# Design review: a minibinder for a Colletotrichum DRBM domain-containing protein

The binder covered a patch of exposed strands, a proline-bearing loop and neighbouring helices on the target, a DRBM domain-containing protein from Colletotrichum. This surface mixed nonpolar side chains with polar and charged ones.

Target sequence: MSASSYNSQGGTWQERLEDACREANILPPVFQIVSDRRGGRTAWSSRVTVHGRTLSARFWYDGKNLNNAKEDAAEMALNYLTGSNPSSPANSRGSW

Starting design, a helical minibinder of 87 residues: NEEEEAEEEEAEEMEFFRAMLAQYEEQLQRARGFQPRALAMLINIAQRQFMEILRSRRRSGRISAAVFRNFNRRAQRLFRRFLRLAQ

Co-folded model of the target and the binder:
């Protein structure tokens, strides 16, 4: 079990994202692990695909903290679903 | 030295692919409650994502042909298992 703090929304970011997708009648999120090796050190991160869009975690993590990478990506995806109404070109608002 | 560095890099690549398959297994296990068609689509997406990376690492020489074949087989077994469970 990952050691995640309780947050005011009643679940981990991954759980909340999954619930949001279910409520919106879209496919559940699909996570992808990524890695990058620089200077002999390997760092890991995650992306998540939601409704045809891929959102990336903000940070790179040690491999032992892979779940934190998935939480980071899930937070970004949930923010996308809830904080940016249209998902794509219509979000560019040139009007005052 | 060079030989030790190359062995470490290959070991890290194998660990990465093991972690990817473990992540997909966990994710698909959680999704078993979805409609069979939706689960099948998730499996297809995950398989495509995995294969894109696996092929890319093979083309760049970061993994051997043997490692490629090993993880290709492991991935096919995993995704086939979940397709059967999707009924």
């Amino acid at each position: 079990m990952s050691a995640s703090s309780y947050n005011s929304q009643g679940g981990t970011w991954q759980e909340r994202l999954e619930d949001a997708c279910r409520e919106a009648n879209i496919l559940p999120p699909v996570f992808q692990i990524v890695s990058d090796r620089r200077g002999g050190r390997t760092a890991w991160s995650s992306r998540v695909t939601v409704h045809g869009r891929t959102l990336s975690a903000r940070f790179w993590y040690d491999g032992k903290n892979l779940n934190n990478a998935k939480e980071d990506a899930a937070e970004m995806a949930l923010n996308y679903l809830t904080g940016s109404n249209p998902s794509s070109p219509a979000n560019s608002r040139g009007s005052w | 030295n060079e030989e030790e560095e190359a062995e470490e890099e290959e070991a890290e690549e194998m660990e990465f692919f093991r972690a990817m398959l473990a992540q997909y297994e966990e994710q698909l296990q959680r999704a078993r409650g979805f409609q069979p068609r939706a689960l099948a689509m998730l499996i297809n997406i995950a398989q495509r994502q995995f294969m894109e990376i696996l092929r890319s690492r093979r083309r760049s020489g970061r993994i051997s042909a043997a490692v490629f074949r090993n993880f290709n087989r492991r991935a096919q077994r995993l995704f086939r298992r979940f397709l059967r469970l999707a009924q």

All structures and outcomes were computed rather than measured. Each variant was made from, and compared with, the baseline, meaning the best design up to that point. Mutations always refer to the binder.

## 1. Gln23Ser

Consider Gln23Ser, in the first helix, which greatly improved predicted binding. Glutamine had rested against target Lys70 and hydrogen-bonded to it. Serine kept that bond and settled against target Ile33, suggesting that a shorter polar side chain fitted better. This variant became the baseline.

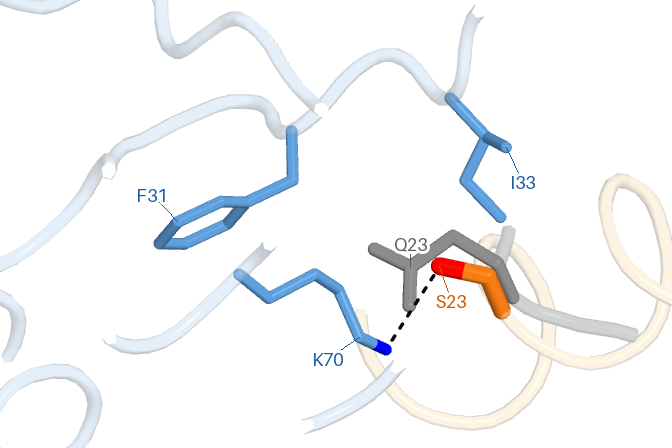
Gln23Ser, with the old side chain in gray, the new one in orange, and target Phe31, Ile33 and Lys70 in blue. Only one of the repeated predictions is pictured each time, with dashes for its possible hydrogen bonds; some don't hold up in repeat predictions, and the text doesn't count them.

## 2. Phe16Leu, Ile53Val and Asn70Arg

The variant combining Phe16Leu, Ile53Val and Asn70Arg looked like a better binder than the baseline in the predictions. In the first helix, Leu16 kept phenylalanine's contacts with target Ile33 and Val34 but exchanged Ser35 for Trp44, plausibly a better nonpolar partner. In the second, Val53 only grazed target Gln32, which isoleucine had leaned on. Binder position 70, in the third, had no stable contact either way. All three mutations were carried forward, though none could be credited alone.

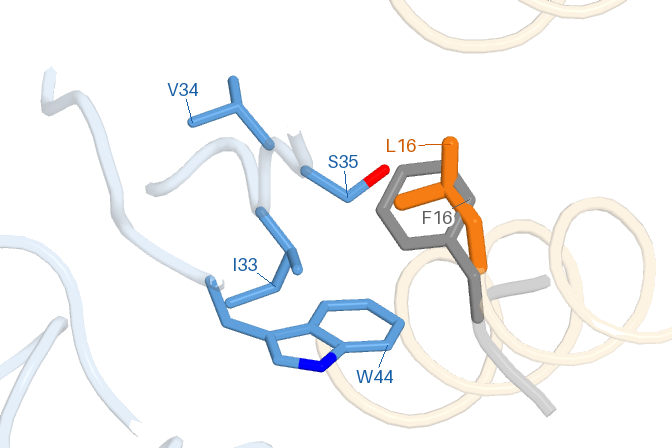
Phe16Leu beside target Ile33, Val34, Ser35 and Trp44.

## 3. Ser23Asp

Ser23Asp pushed predicted binding sharply downward. Serine lay only lightly against the target in this baseline, whereas aspartate contacted target Ile33 and formed a salt bridge with Lys70. The cost of partly burying a charge may have outweighed that pairing. Serine stayed.

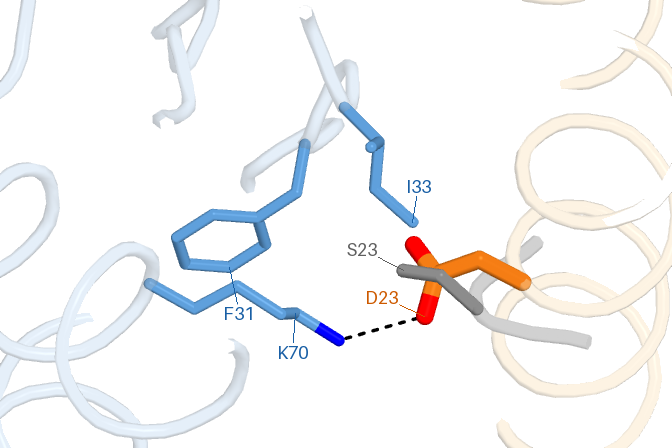
Ser23Asp beside target Phe31, Ile33 and Lys70.

## 4. Glu12Gly, Glu15Gly and Val53Ile

Together, Glu12Gly, Glu15Gly and Val53Ile greatly worsened modelled binding. Gly12 gave up a salt bridge to target Arg37 and a hydrogen bond to Thr42, while Gly15 scarcely reached target Trp44. Ile53, like valine, only brushed target Gln32. The glycines may also have destabilized the first helix, but the effects were not separated.

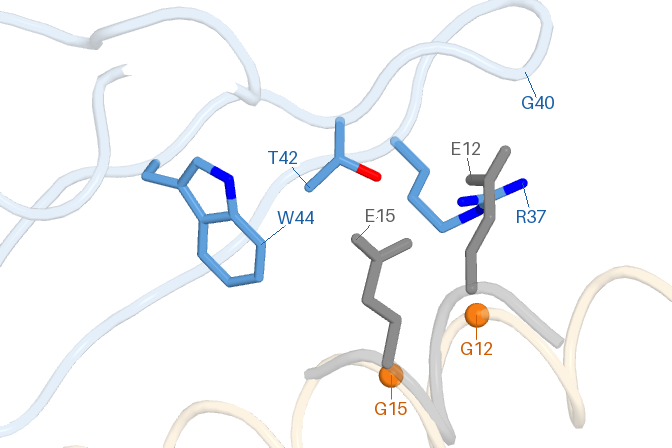
Glu12Gly and Glu15Gly near target Arg37, Gly40, Thr42 and Trp44.

## 5. Leu42Tyr

The Leu42Tyr variant looked neither better nor worse than the baseline in predicted binding. From the second helix, tyrosine kept leucine's contacts with target Leu27, Pro28 and Val30 and added Pro29. Binder Gln27 traded its hydrogen bond to the target Phe31 backbone for one to Glu18, so gains and losses may have cancelled. Leucine was retained.

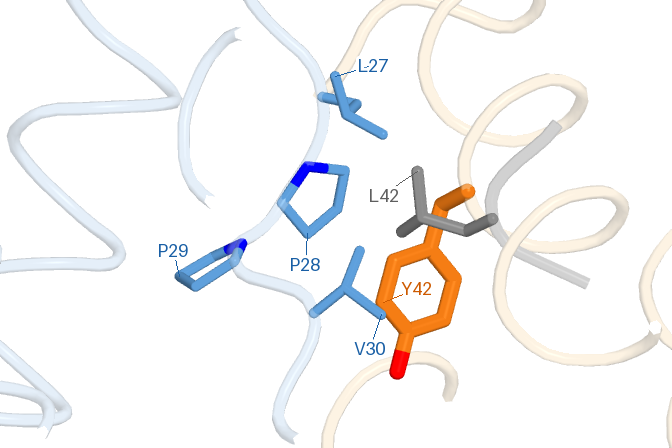
Leu42Tyr beside target Leu27, Pro28, Pro29 and Val30.

## 6. Ile45Leu

Basically, Ile45Leu left predicted binding where it was. Both side chains reached from the second helix to target Val30, and leucine also touched Thr49. The site appeared to accept either nonpolar shape, and the baseline stood.

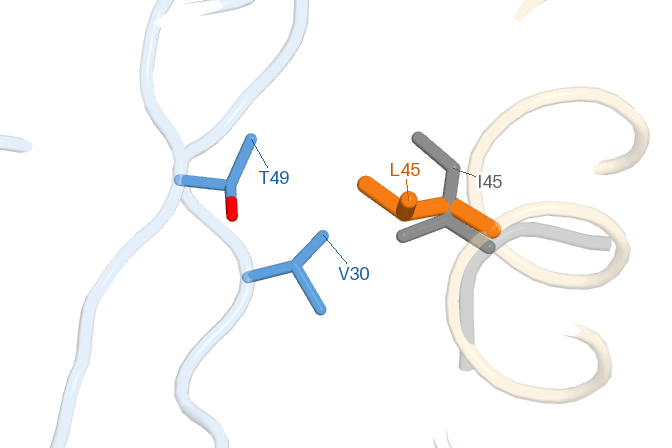
Ile45Leu beside target Val30 and Thr49.

## 7. Glu9Lys, Leu16Ile and Ile45Val

Consider Glu9Lys, Leu16Ile and Ile45Val, which together made computed binding much worse. In the first helix, Lys9 replaced a salt bridge to target Arg37 with a nearby like charge. Ile16 retained target Trp44 but lost Ile33 and Val34, while Val45 still met target Val30. Repulsion and poorer packing were both plausible causes.

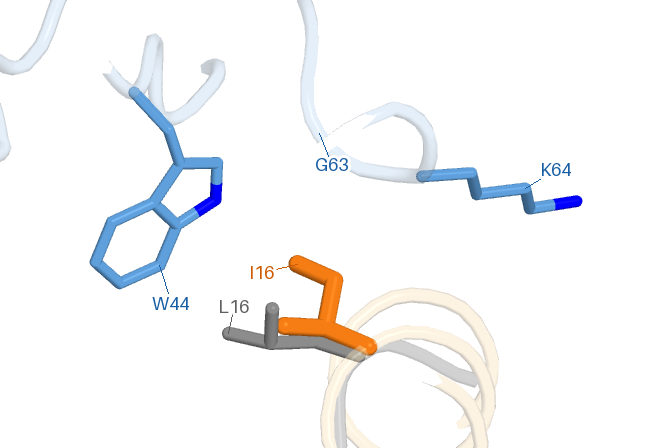
Leu16Ile near target Trp44, Gly63 and Lys64, with the old binder laid onto the new pose.

## 8. Arg57Leu

The Arg57Leu variant was predicted to be a far worse binder than the baseline. Arginine, in the second helix, had only skimmed target Ser35, and leucine scarcely met target Arg37, so direct contacts explained little. However, the pose shifted and binder Glu12 lost its salt bridge to target Arg37, suggesting an indirect effect.

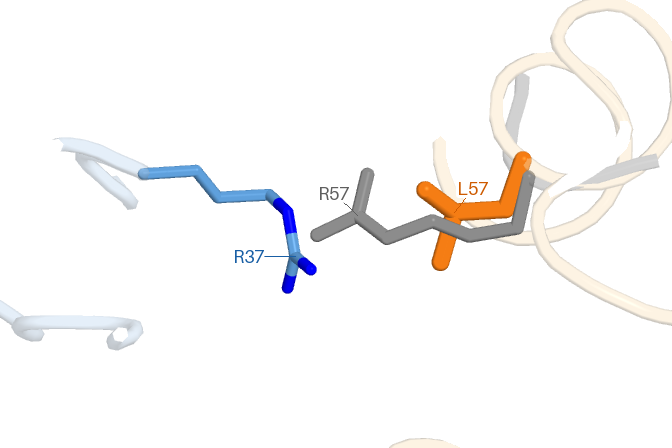
Arg57Leu near target Arg37, with the old binder laid onto the new pose.

## 9. Met20Thr, Ser23Leu and Gln27Asn

Met20Thr, Ser23Leu and Gln27Asn drove predicted binding steeply downward. In the baseline, binder Met20 and Ser23 had sat lightly against target Ile33, and binder Gln27 had hydrogen-bonded to the target Phe31 backbone. The variant could not be placed reliably, leaving the new contacts and the role of each first-helix mutation unknown.

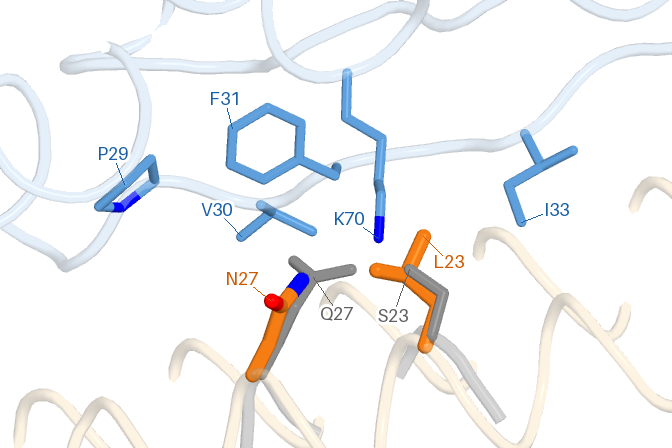
Ser23Leu and Gln27Asn with target Pro29, Val30, Phe31, Ile33 and Lys70.

## 10. Glu15His

Glu15His greatly weakened modelled binding. Histidine lay against target Trp44 as glutamate had, but binder Glu12 lost its salt bridge to target Arg37. Since the variant containing Gly15 also fared badly, negative charge here may have helped.

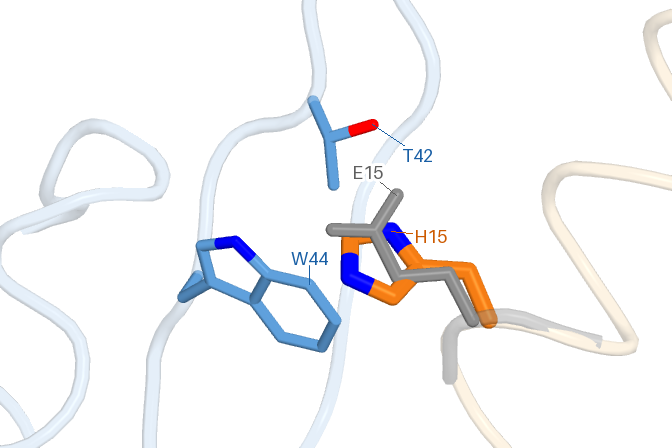
Glu15His beside target Thr42 and Trp44.

## 11. Glu9Trp

The Glu9Trp variant looked about level with the baseline in predicted binding. Tryptophan gave up the salt bridge to target Arg37 but stayed against that residue, and binder Phe34 gained contact with target Glu18. Aromatic rings can pair favorably with arginine, which perhaps compensated. Glutamate was kept.

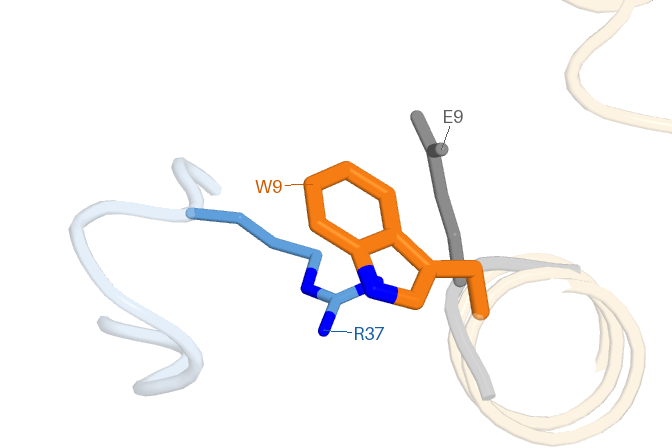
Glu9Trp beside target Arg37.

## 12. Leu16Lys

Leu16Lys sent computed binding far lower. Leucine had nestled among target Ile33, Val34 and Trp44, whereas the lysine variant had no dependable pose. A charged side chain probably suited this nonpolar patch poorly.

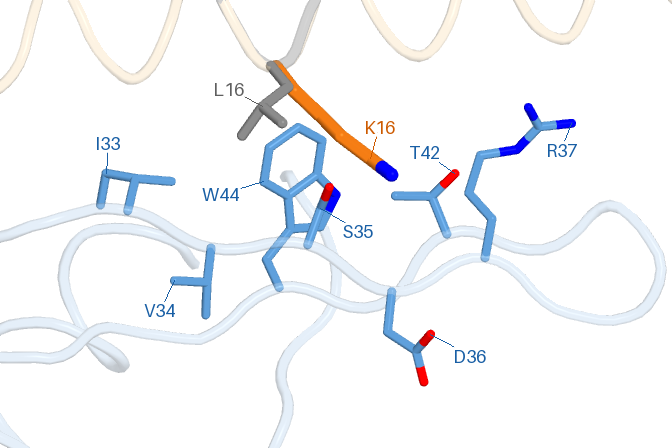
Leu16Lys near target Ile33, Val34, Arg37 and Trp44, with the variant laid onto the earlier design's pose.

## 13. Gly33Arg

Consider Gly33Arg, which improved predicted binding. Neither residue held a stable target contact from this site near the end of the first helix. Elsewhere, binder Glu15 gained a salt bridge to target Lys64, and binder Gln35 and Ala38 replaced Phe34 against target Pro28. Arginine favors helices more than glycine does, so it may have acted through the binder's shape. This variant became the baseline.

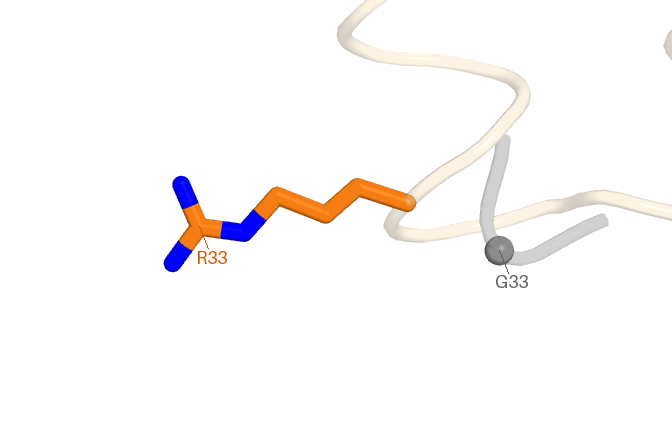
Gly33Arg, with the old binder laid onto the new pose and no target residue close enough to draw.

## 14. Ser23Gln, Gln49His and Arg55Leu

The variant with Ser23Gln, Gln49His and Arg55Leu looked like a much worse binder than the baseline in the predictions. Gln23 met target Phe31 but lacked serine's hydrogen bond to Lys70. In the second helix, His49 kept contact with target Gln32 but lost the hydrogen bond to target Thr49, and binder position 55 had no lasting contact before or after. Either lost bond could have contributed.

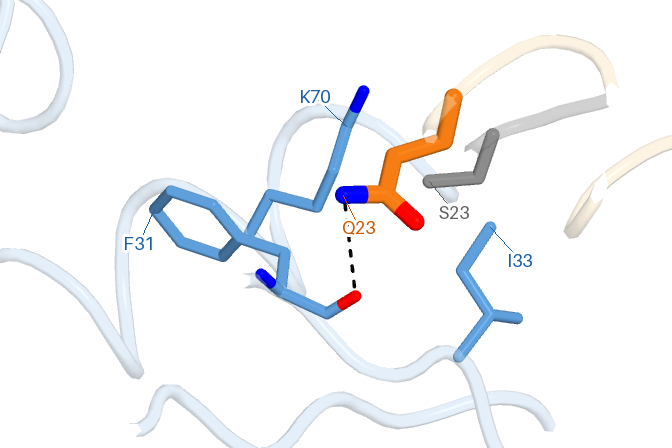
Ser23Gln beside target Phe31, Ile33 and Lys70.

## 15. Gln49Phe

Gln49Phe pushed predicted binding downward. Phenylalanine stayed against target Gln32 and added Val30, but could not hydrogen-bond to target Thr49. The extra nonpolar contact apparently did not repay that loss.

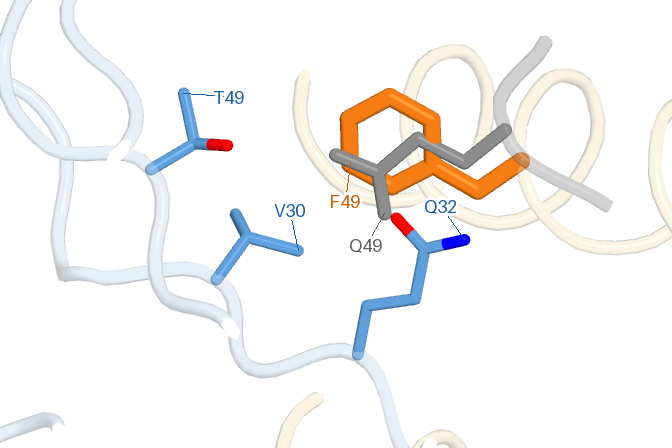
Gln49Phe beside target Val30, Gln32 and Thr49.

## 16. Met20Arg

Met20Arg made modelled binding far worse. Methionine had rested on target Gln32 and Ile33, while the arginine variant yielded no trustworthy placement. A bulky, charged group was probably hard to accommodate against this strand.

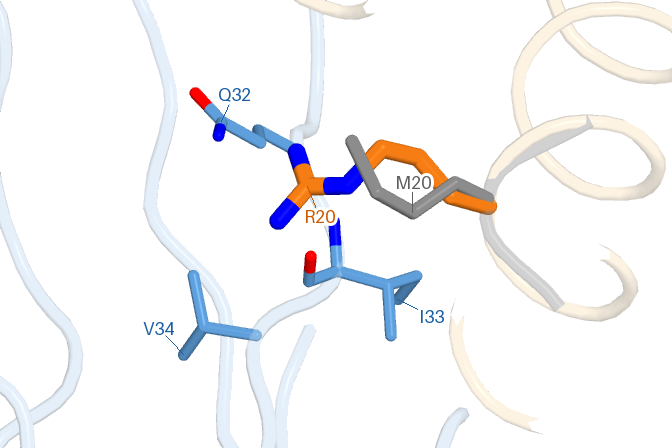
Met20Arg near target Gln32, Ile33 and Val34, with the variant laid onto the earlier design's pose.

## 17. Leu42Arg

The Leu42Arg variant was predicted to bind much more weakly than the baseline. Arginine kept leucine's contact with target Pro28, added Val30, and hydrogen-bonded to the backbone of Pro28 and Pro29. These gains did not explain the decline. Because bulky tyrosine had been tolerated, partly buried charge seemed a likelier cause than size.

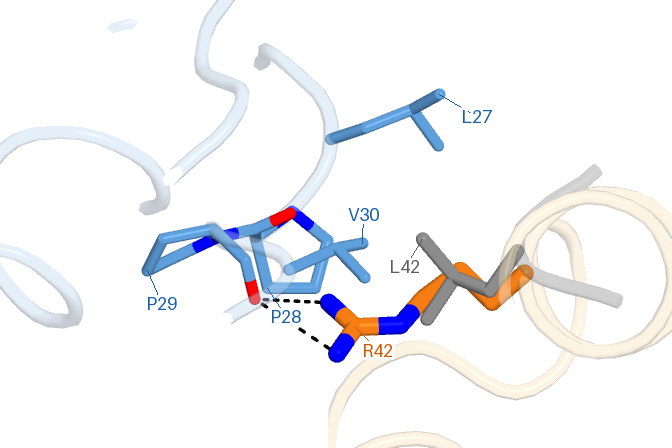
Leu42Arg beside target Leu27, Pro28, Pro29 and Val30.

## The best design and what the target favors

The best design was variant 13, carrying Phe16Leu, Gln23Ser, Gly33Arg, Ile53Val and Asn70Arg. It was predicted to bind far better than the start, with a confidently modelled interface.

Final sequence: NEEEEAEEEEAEEMELFRAMLASYEEQLQRARRFQPRALAMLINIAQRQFMEVLRSRRRSGRISAAVFRRFNRRAQRLFRRFLRLAQ

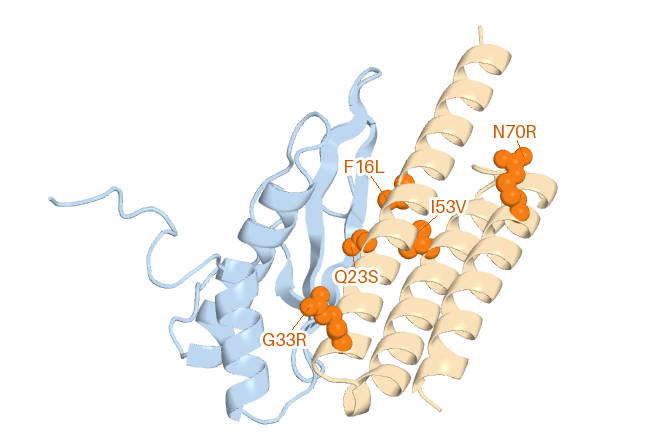
The whole final complex, with the target in pale blue, the binder in pale orange, and side chains that differ from the start as orange spheres.

The predictions favored a nonpolar centre, with binder Leu16, Ala19 and Met20 over target Ile33, Val34 and Trp44, and binder Met41, Leu42 and Ile45 over target Leu27, Pro28 and Val30. Binder position 42 also accepted tyrosine, and 45 accepted leucine. Neutral polar groups lay alongside: the binder's small Ser23 bonded to target Lys70, its Gln27 to the target Phe31 backbone, and its Gln49 to target Thr49.

Around the edge, the favored design paired opposite charges. Binder Glu8 and Glu12 met target Arg37, while binder Glu15, Glu26 and Arg30 met target Lys64, Lys70 and Glu18 respectively, although several of these pairs were never tested by mutation. Arginine was also preferred at binder positions 33 and 57 despite little direct contact.

The predictions argued against positive charge at binder positions 16, 20 and 42, the larger residues tried at 23, histidine at 15 and phenylalanine at 49. Combined mutations suggested, less directly, avoiding glycine at 12 and 15 and lysine beside target Arg37.